Scientist: The target is the SurA N-terminal domain-containing protein from Actinomycetes.

Target sequence, possibly one domain of the protein: MKTPRLLAAAAGAALLLSGCGTANTAAVVEGHRITESGVIETVDQVNMLTTQPVDAGAVLSQLIIEPTVAEVLAERGVTVSDASARSAAASVGSPTPYLLDIIKLSLGIGQLTEDERIEAIERIKDLDISVSPRFGTFDPERGVITAETADWIADPAQ

Starting binder, the first template: SEKLLKKIKKKERKLLRAAPGSDSFFPINIQFYVAIVANFYLAKAEKAKDEEERERALEELLRELEKMLREMERMKRRERRRQ

Modelled complex:
């Protein structure tokens, strides 16, 4: 039986519920769930900002990485404001929380020192990450999702 | 100001070409970075009350792109020393 308040009650149990309630789960990072519906909606919004289409794997990889970069910056008191993030999303009428997180990552990454960038990379390699197979496999050495599903183009269910 | 926009586009292309390859880890998707930073400063320029303010926003964008390119070049030099 799944608990409806998974975040609060399931700090350890989320790892044990793999395969259960996964219909809308794109990834779990250190017990924090990233929803598939949020990723898909955010892909649409990112594509309003870019001239080159991006896919869900690219969005998901940035969402996996973002909290660690924000944490490293916050340790010396550096944050990207909501106002700055919303300014970058001005052409998007109702930006998702995930879009704002990706924007904060992009505006914040230039503020990392070289030592902080190395620290963030090392922390990312140690994250407890579970990615839905529909998105592919997260490569902690490169910080990207590799899309194994390209080999499934002949899938008749499409 | 058209000349400044051309400089910005040139730096964007240079930054996209300099993106880390499969043999190095960089904790940001460079395509996202370029798109988002450009949208942030271009939105600033669109809201500018006069041409001076507009050009300041575009110059800030150029400086941010140049800074990131320098950071990527610095990282590449460190990577070569480790090999």
């Amino acid at each position: 039986m799944k608990t409806p308040r998974l975040l609060a009650a399931a700090a350890g149990a989320a790892l044990l519920l793999s395969g259960c309630g996964t219909a809308n789960t794109a990834a779990v990072v250190e017990g924090h769930r990233i929803t598939e519906s949020g990723v898909i909606e955010t892909v649409d919004q990112v594509n309003m900002l870019t001239t080159q289409p991006v896919d869900a794997g690219a969005v998901l990889s940035q969402l996996i990485i973002e909290p660690t970069v924000a944490e490293v910056l916050a340790e010396r008191g550096v944050t990207v404001s909501d106002a700055s993030a919303r300014s970058a999303a001005a052409s998007v009428g109702s930006p998702t929380p995930y879009l704002l997180d990706i924007i904060k990552l992009s505006l914040g990454i230039g503020q990392l020192t070289e030592d902080e960038r190395i620290e963030a990379i090392e922390r990312i390699k140690d994250l407890d990450i579970s990615v839905s197979p529909r998105f592919g496999t997260f490569d902690p050495e490169r910080g990207v999702i590799t899309a194994e599903t390209a080999d499934w183009i002949a899938d008749p269910a499409q | 100001s058209e000349k400044l926009l051309k400089k910005i586009k040139k730096k964007e292309r240079k930054l996209l070409r300099a993106a880390p390859g499969s043999d190095s880890f960089f904790p940001i998707n460079i395509q996202f970075y370029v798109a988002i930073v450009a949208n942030f400063y271009l939105a600033k320029a669109e809201k500018a009350k006069d041409e001076e303010e507009r050009e300041r926003a575009l110059e800030e964008l150029l400086r941010e792109l140049e800074k990131m390119l320098r950071e990527m070049e610095r990282m590449k030099r460190r990577e070569r020393r480790r090999q």

Every structure and every verdict on binding here is computed from interface models and their scores; none is an experimental measurement.

The first variant carries Q31L, in helix 2 of the binder. What does Q31 touch, and how does the mutation fare?

Colleague: Q31 only grazes the target's Q52. The variant is predicted to be strongly damaging, scoring far below the template, so the starting design stays. The model finds no reliable placement for L31, which leaves no new contacts to read. One possible reason is that a greasy leucine gains little beside a polar glutamine.

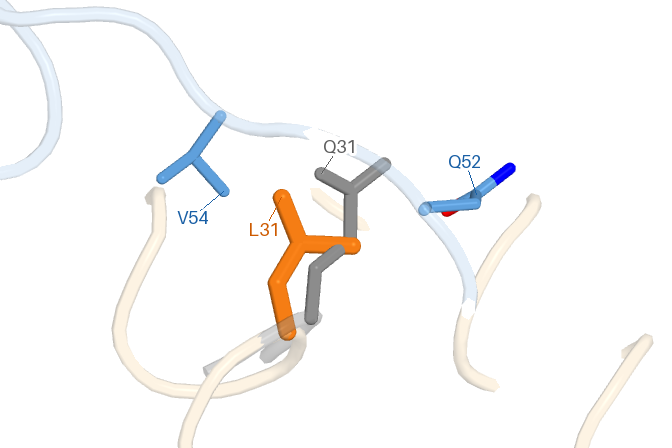
Close-up of Q31L, with the old side chain in gray, the new one in orange and the target's Q52 and V54 in blue. Dashes in these pictures mark polar contacts in a single prediction; some don't hold up in repeat predictions, and the text doesn't count them.

Scientist: Next, two mutations together on the same template: S24N in the loop before helix 2, and Q31P. What happens?

Colleague: S24 has no lasting contact with the target, and Q31 has that same marginal touch on Q52. Together the mutations are predicted to be advantageous, and the variant becomes the template. Neither new residue gains a firm contact: N24 still has none, and P31 just brushes Q52. Elsewhere, the binder's M75 now packs against the target's R117, while I28 loses S106 and the backbone of N29 loses its hydrogen bond to Q62. These contacts don't explain the gain. Proline often suits the first turn of a helix, which may help, but the two mutations can't be credited separately.

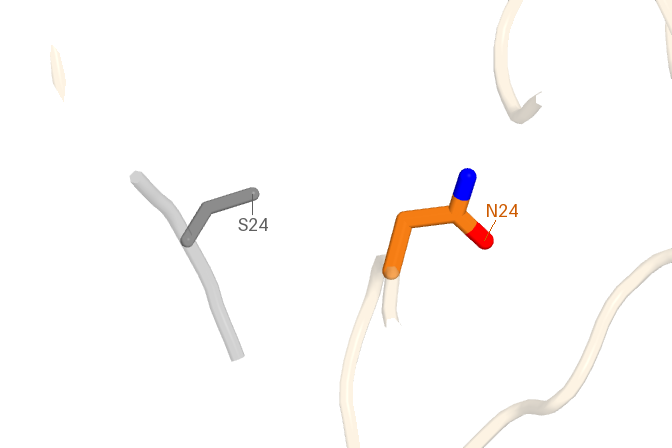
Close-up of S24N, with the old binder laid onto the new pose and no target residue close enough to be drawn.

Scientist: P27G is in the same loop. What does the proline do there?

Colleague: P27 packs against the target's I109, R117 and I121. Replacing it with glycine is predicted to be highly advantageous: the variant scores far above the template and takes its place. G27 gives up that packing, but its backbone now hydrogen-bonds with the backbone of the target's R142 and G143. Glycine's small size and flexibility probably let the loop come close enough to pair. Nearby, F25 gains R117 and P31 now packs on Q52, while N29 trades Q62 for V54, and F32 loses V54 and A58.

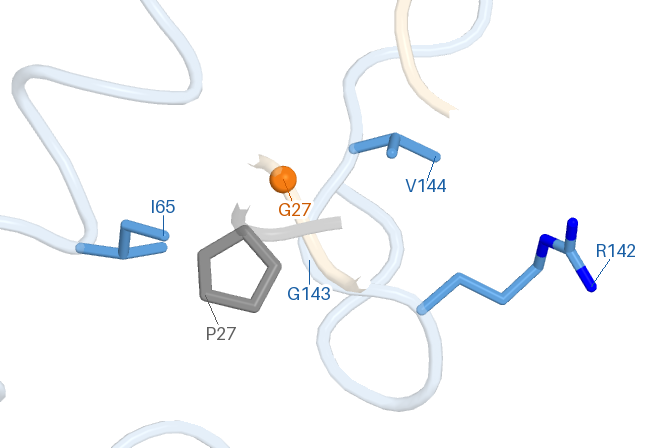
Close-up of P27G, with the old binder laid onto the new pose and the target's I65, R142, G143 and V144 drawn.

Scientist: M68W is in helix 3. How does it compare with the new template?

Colleague: M68 lies at the edge of the target's I109, with only a light touch. The variant scores far below the template and is dropped. W68 actually packs more fully on I109, yet the salt bridge between the binder's R82 and the target's E141 disappears. Tryptophan is much bulkier than methionine, so it may force the helix into a less favorable position.

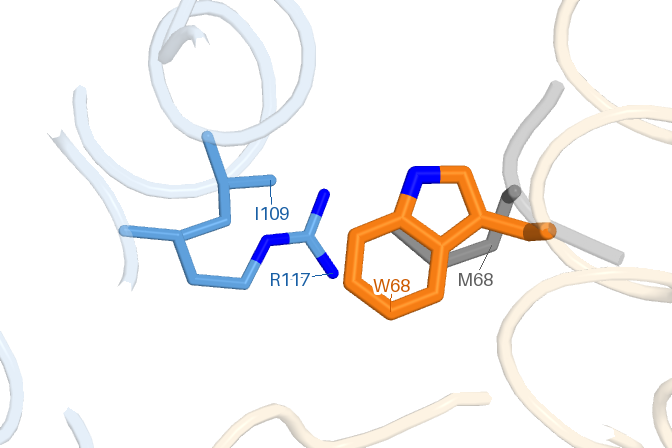
Close-up of M68W, with the target's I109 and R117 drawn.

Scientist: And R82L, near the end of helix 3?

Colleague: R82 forms the salt bridge with E141, but it also sits close to the target's K125, which carries the same positive charge. The mutation is predicted to be tolerated, scoring level with the template, which is kept. L82 has no lasting contact with the target. Losing the attraction to E141 may be balanced by losing the repulsion from K125. Elsewhere, N24 gains packing on A58 and I36 on A88, while F25 leaves R117.

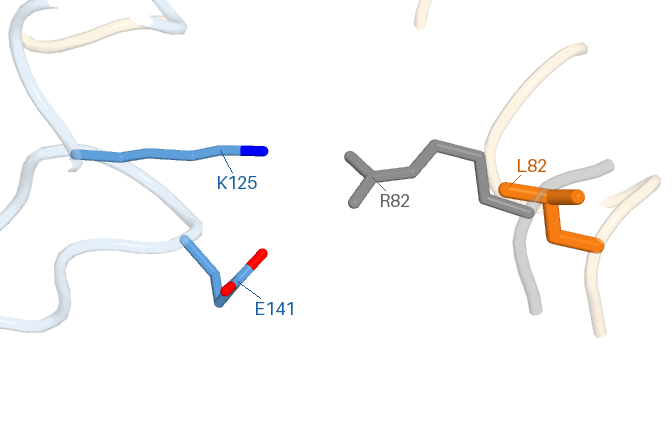
Close-up of R82L, with the target's K125 and E141 drawn.

Scientist: F32K is in helix 2. What surrounds that phenylalanine?

Colleague: F32 packs against V46, L99, I102 and I103 of the target, a thoroughly greasy setting. Lysine there is predicted to be severely damaging, and the template stands. The model offers no trustworthy pose for K32. The likely reason is that a charged side chain is costly to bury among hydrophobic residues.

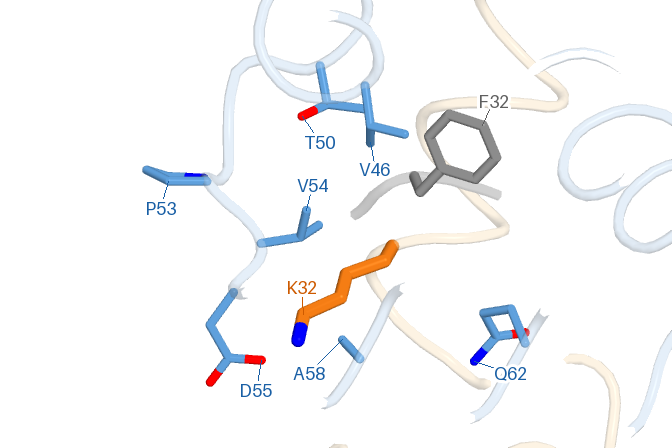
Close-up of F32K, with the target's V46, T50, P53, V54, D55, A58 and Q62 drawn.

Scientist: L16R moves to helix 1. Does that helix meet the target at all?

Colleague: Only marginally, since L16 just reaches Q52. The variant scores below the template and isn't carried forward. R16 does make a hydrogen bond to Q52, but F25 loses R117, F32 loses I103 and R82 loses its salt bridge with E141. One new polar contact probably doesn't repay those losses.

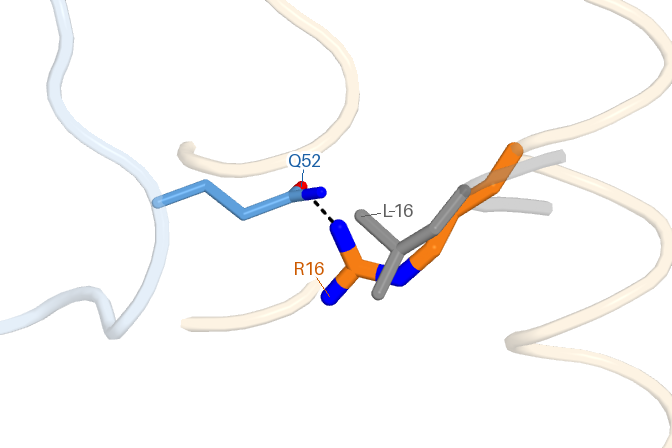
Close-up of L16R, with the target's Q52 drawn.

Scientist: What about A43I, toward the far end of helix 2?

Colleague: A43 has slight contact with the target's S87. The mutation is predicted to be damaging, so the template is unchanged. I43 touches S87 no more firmly than alanine did. N24 gains packing on A58 and a side-chain hydrogen bond to its backbone, but N39 loses A88, F25 loses R117 and R82 loses E141. The larger isoleucine may crowd this edge of the interface.

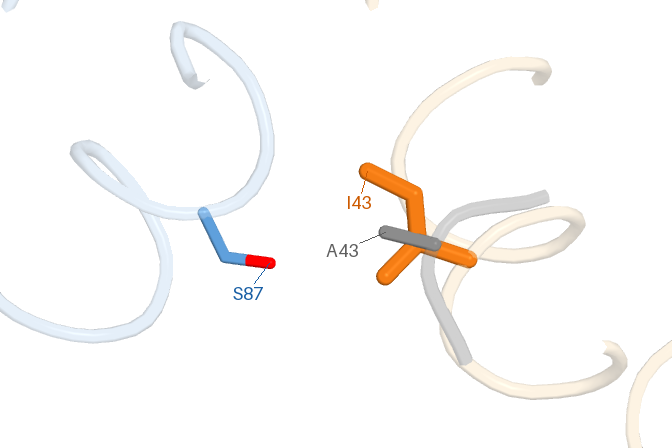
Close-up of A43I, with the target's S87 drawn.

Scientist: E71V removes a charge from helix 3. What is E71 doing?

Colleague: It packs on the target's R117 and forms a salt bridge with it. Even so, the valine variant scores above the template and replaces it. V71 keeps the packing on R117 without the salt bridge. Meanwhile, N24 packs on A58 and its side chain hydrogen-bonds to the A58 backbone, I36 gains A88, and F25 loses R117. Perhaps the salt bridge was worth little because both charges had to give up water to form it.

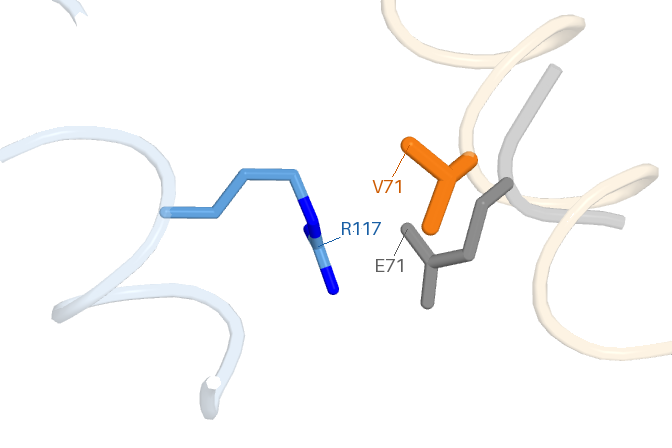
Close-up of E71V, with the target's R117 drawn.

Scientist: M75E puts a charge in, one turn further along helix 3. Which contacts change?

Colleague: M75 packs on the target's I121. Glutamate is predicted to be heavily damaging here, and the template remains. E75 forms a salt bridge with R117 but gives up I121, and the backbones of G21 and N29 lose their hydrogen bonds to Q52 and Q62. A charged side chain is probably a poor substitute for methionine beside a hydrophobic isoleucine.

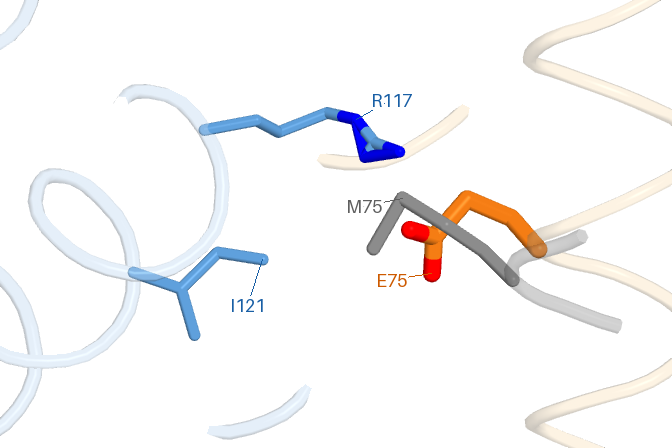
Close-up of M75E, with the target's R117 and I121 drawn.

Scientist: F25W exchanges one aromatic residue for another in the loop. What does it do?

Colleague: In the current template, F25 has no steady partner on the target. The variant scores far below that template and is set aside. W25 packs on R117, but N24 loses its hydrogen bond to the A58 backbone, the backbone of N29 loses Q62, and M68 loses I109. The larger ring may disturb the loop, at more cost than its own contact returns.

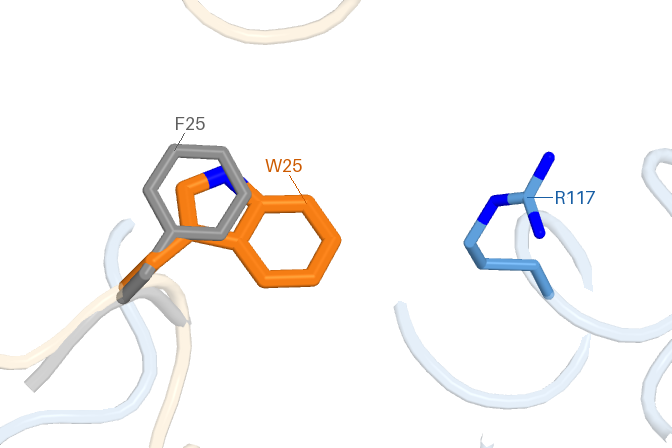
Close-up of F25W, with the target's R117 drawn.

Scientist: A35G is a small change in the middle of helix 2. What is at stake?

Colleague: A35 packs on the target's T50. Cutting it back to glycine is predicted to be strongly damaging, so alanine stays. G35 has no lasting contact, and I36 also loses A88. Glycine lacks the methyl group that met T50, and it tends to loosen a helix; either could contribute.

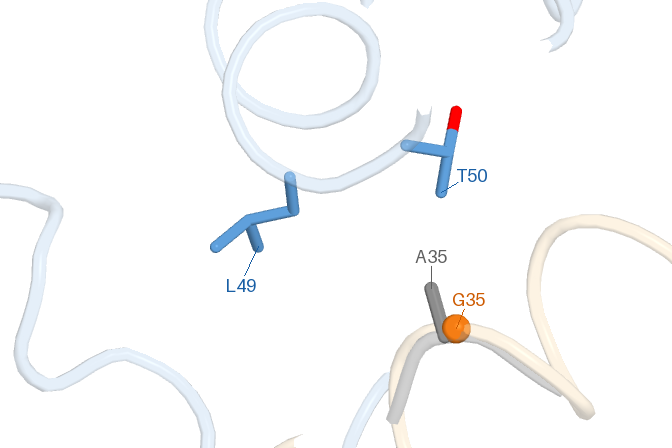
Close-up of A35G, with the target's L49 and T50 drawn.

Scientist: I28Q is back in the loop. What does I28 contact?

Colleague: It packs on the target's L105 and I109. The glutamine variant falls far below the template and is rejected. The whole pose shifts, leaving Q28 against V144. F25 picks up I65 and V69, and the backbone of D23 bonds to R142, but G21 loses Q52 and N24 loses A58. A polar side chain is likely a poor match for the leucine and isoleucine that I28 covered.

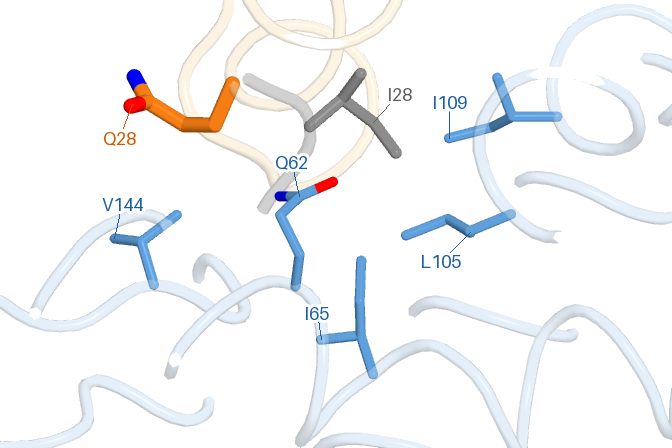
Close-up of I28Q, with the target's Q62, I65, L105, I109 and V144 drawn.

Scientist: Y33I keeps a hydrophobic residue but removes the ring. How does helix 2 take that?

Colleague: Y33 packs on S106 and I109 of the target. The mutation is predicted to be severely damaging, and the template holds. I33 has no dependable pose, so its contacts can't be compared. Isoleucine lacks both the broad aromatic face and the hydroxyl of tyrosine, and it probably can't fill the same space.

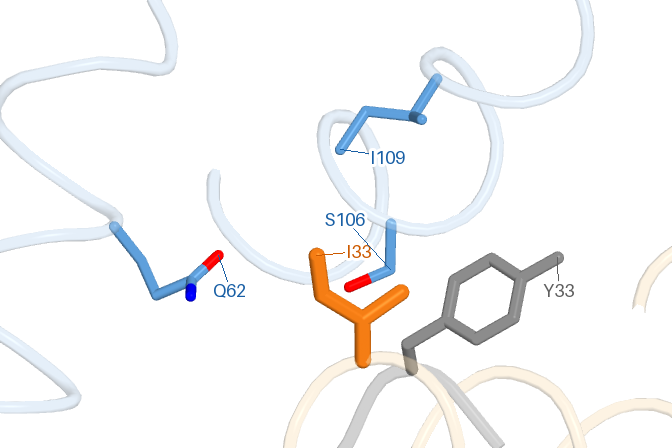
Close-up of Y33I, with the target's Q62, S106 and I109 drawn.

Scientist: K67R, in helix 3, preserves the charge. Does anything change?

Colleague: K67 packs on the target's G110, and its side chain hydrogen-bonds to the G110 backbone. Arginine is predicted to be tolerated, scoring about even with the template, which is retained. R67 makes the same two contacts, as might be expected from another long, positively charged side chain.

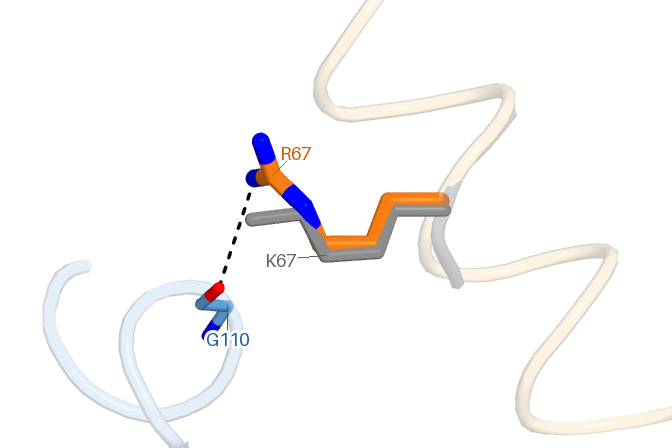
Close-up of K67R, with the target's G110 drawn.

Scientist: K47S shortens a side chain near the end of helix 2. What does K47 reach?

Colleague: Just the fringe of the target's S87. The variant scores below the template and goes no further. S47 touches nothing lasting. N29 gains A58, but N24 loses its contacts there and the backbone of G21 loses Q52. Those changes are far from position 47, and the contacts don't show how the mutation causes them.

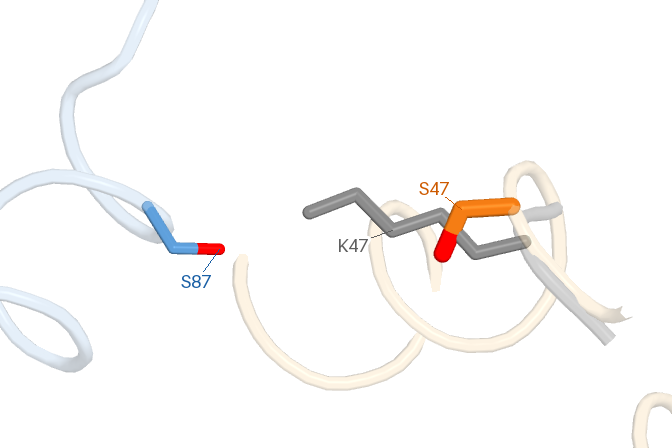
Close-up of K47S, with the target's S87 drawn.

Scientist: G27K returns to the loop glycine. What does G27 hold in the template?

Colleague: Its backbone pairs with the backbone of R142 and G143. Lysine is predicted to be highly damaging, and glycine stays. K27 has no steady contact, and the pose shifts: F25 moves onto I65 and I121, N24 leaves A58 for R142, and G21 loses Q52. A long, charged side chain probably prevents the close approach that glycine allows.

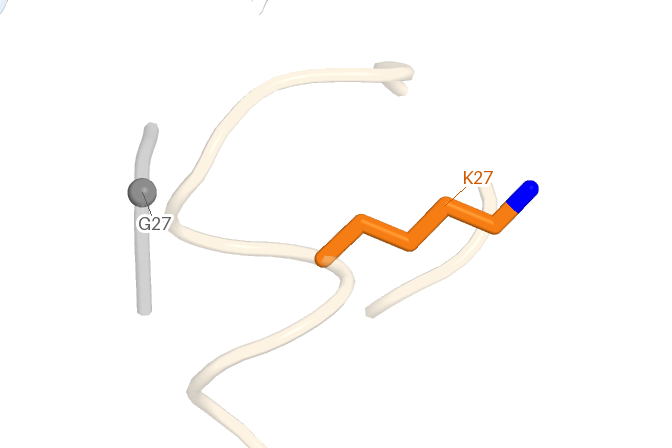
Close-up of G27K, with the old binder laid onto the new pose and no target residue close enough to be drawn.

Scientist: Which design stands as the best overall, and what separates it from the start?

Colleague: It is the template with S24N, Q31P, P27G and E71V, predicted to score far above the starting design.

Best design: SEKLLKKIKKKERKLLRAAPGSDNFFGINIPFYVAIVANFYLAKAEKAKDEEERERALEELLRELEKMLRVMERMKRRERRRQ

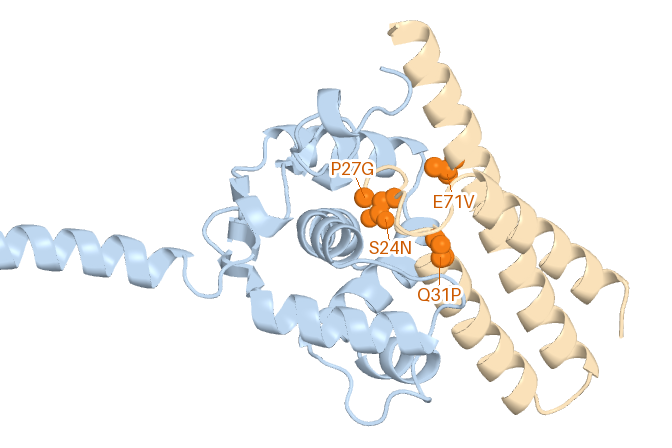
The whole final complex, with the target in pale blue, the binder in pale orange and the side chains that differ from the start as orange spheres.

Scientist: So what does this target want from a binder?

Colleague: The predictions favor a hydrophobic core on helix 2 and the loop before it. F32 fills the pocket of V46, L99, I102 and I103, where a charge is disfavored. I28 should stay greasy against L105 and I109, Y33 should keep its aromatic ring, and A35 should keep its methyl group near T50. I36 and F40 also pack into this surface, though no variant tests them.

At position 27, glycine is favored over both proline and lysine, consistent with a need for close backbone pairing with R142 and G143. The neighboring F25 does not welcome a bulkier tryptophan. N24 and P31 arrive together, so their separate value is unknown, though leucine at 31 fares badly in the original template.

On helix 3, position 67 wants a long positive side chain for G110, and either lysine or arginine serves. Methionine is preferred at 68 and 75, over tryptophan and glutamate respectively. Valine beats glutamate at 71, so a salt bridge with R117 isn't a reliable gain. Position 82 is more forgiving. At the edges, L16, A43 and K47 are best left alone, even though their own contacts are slight.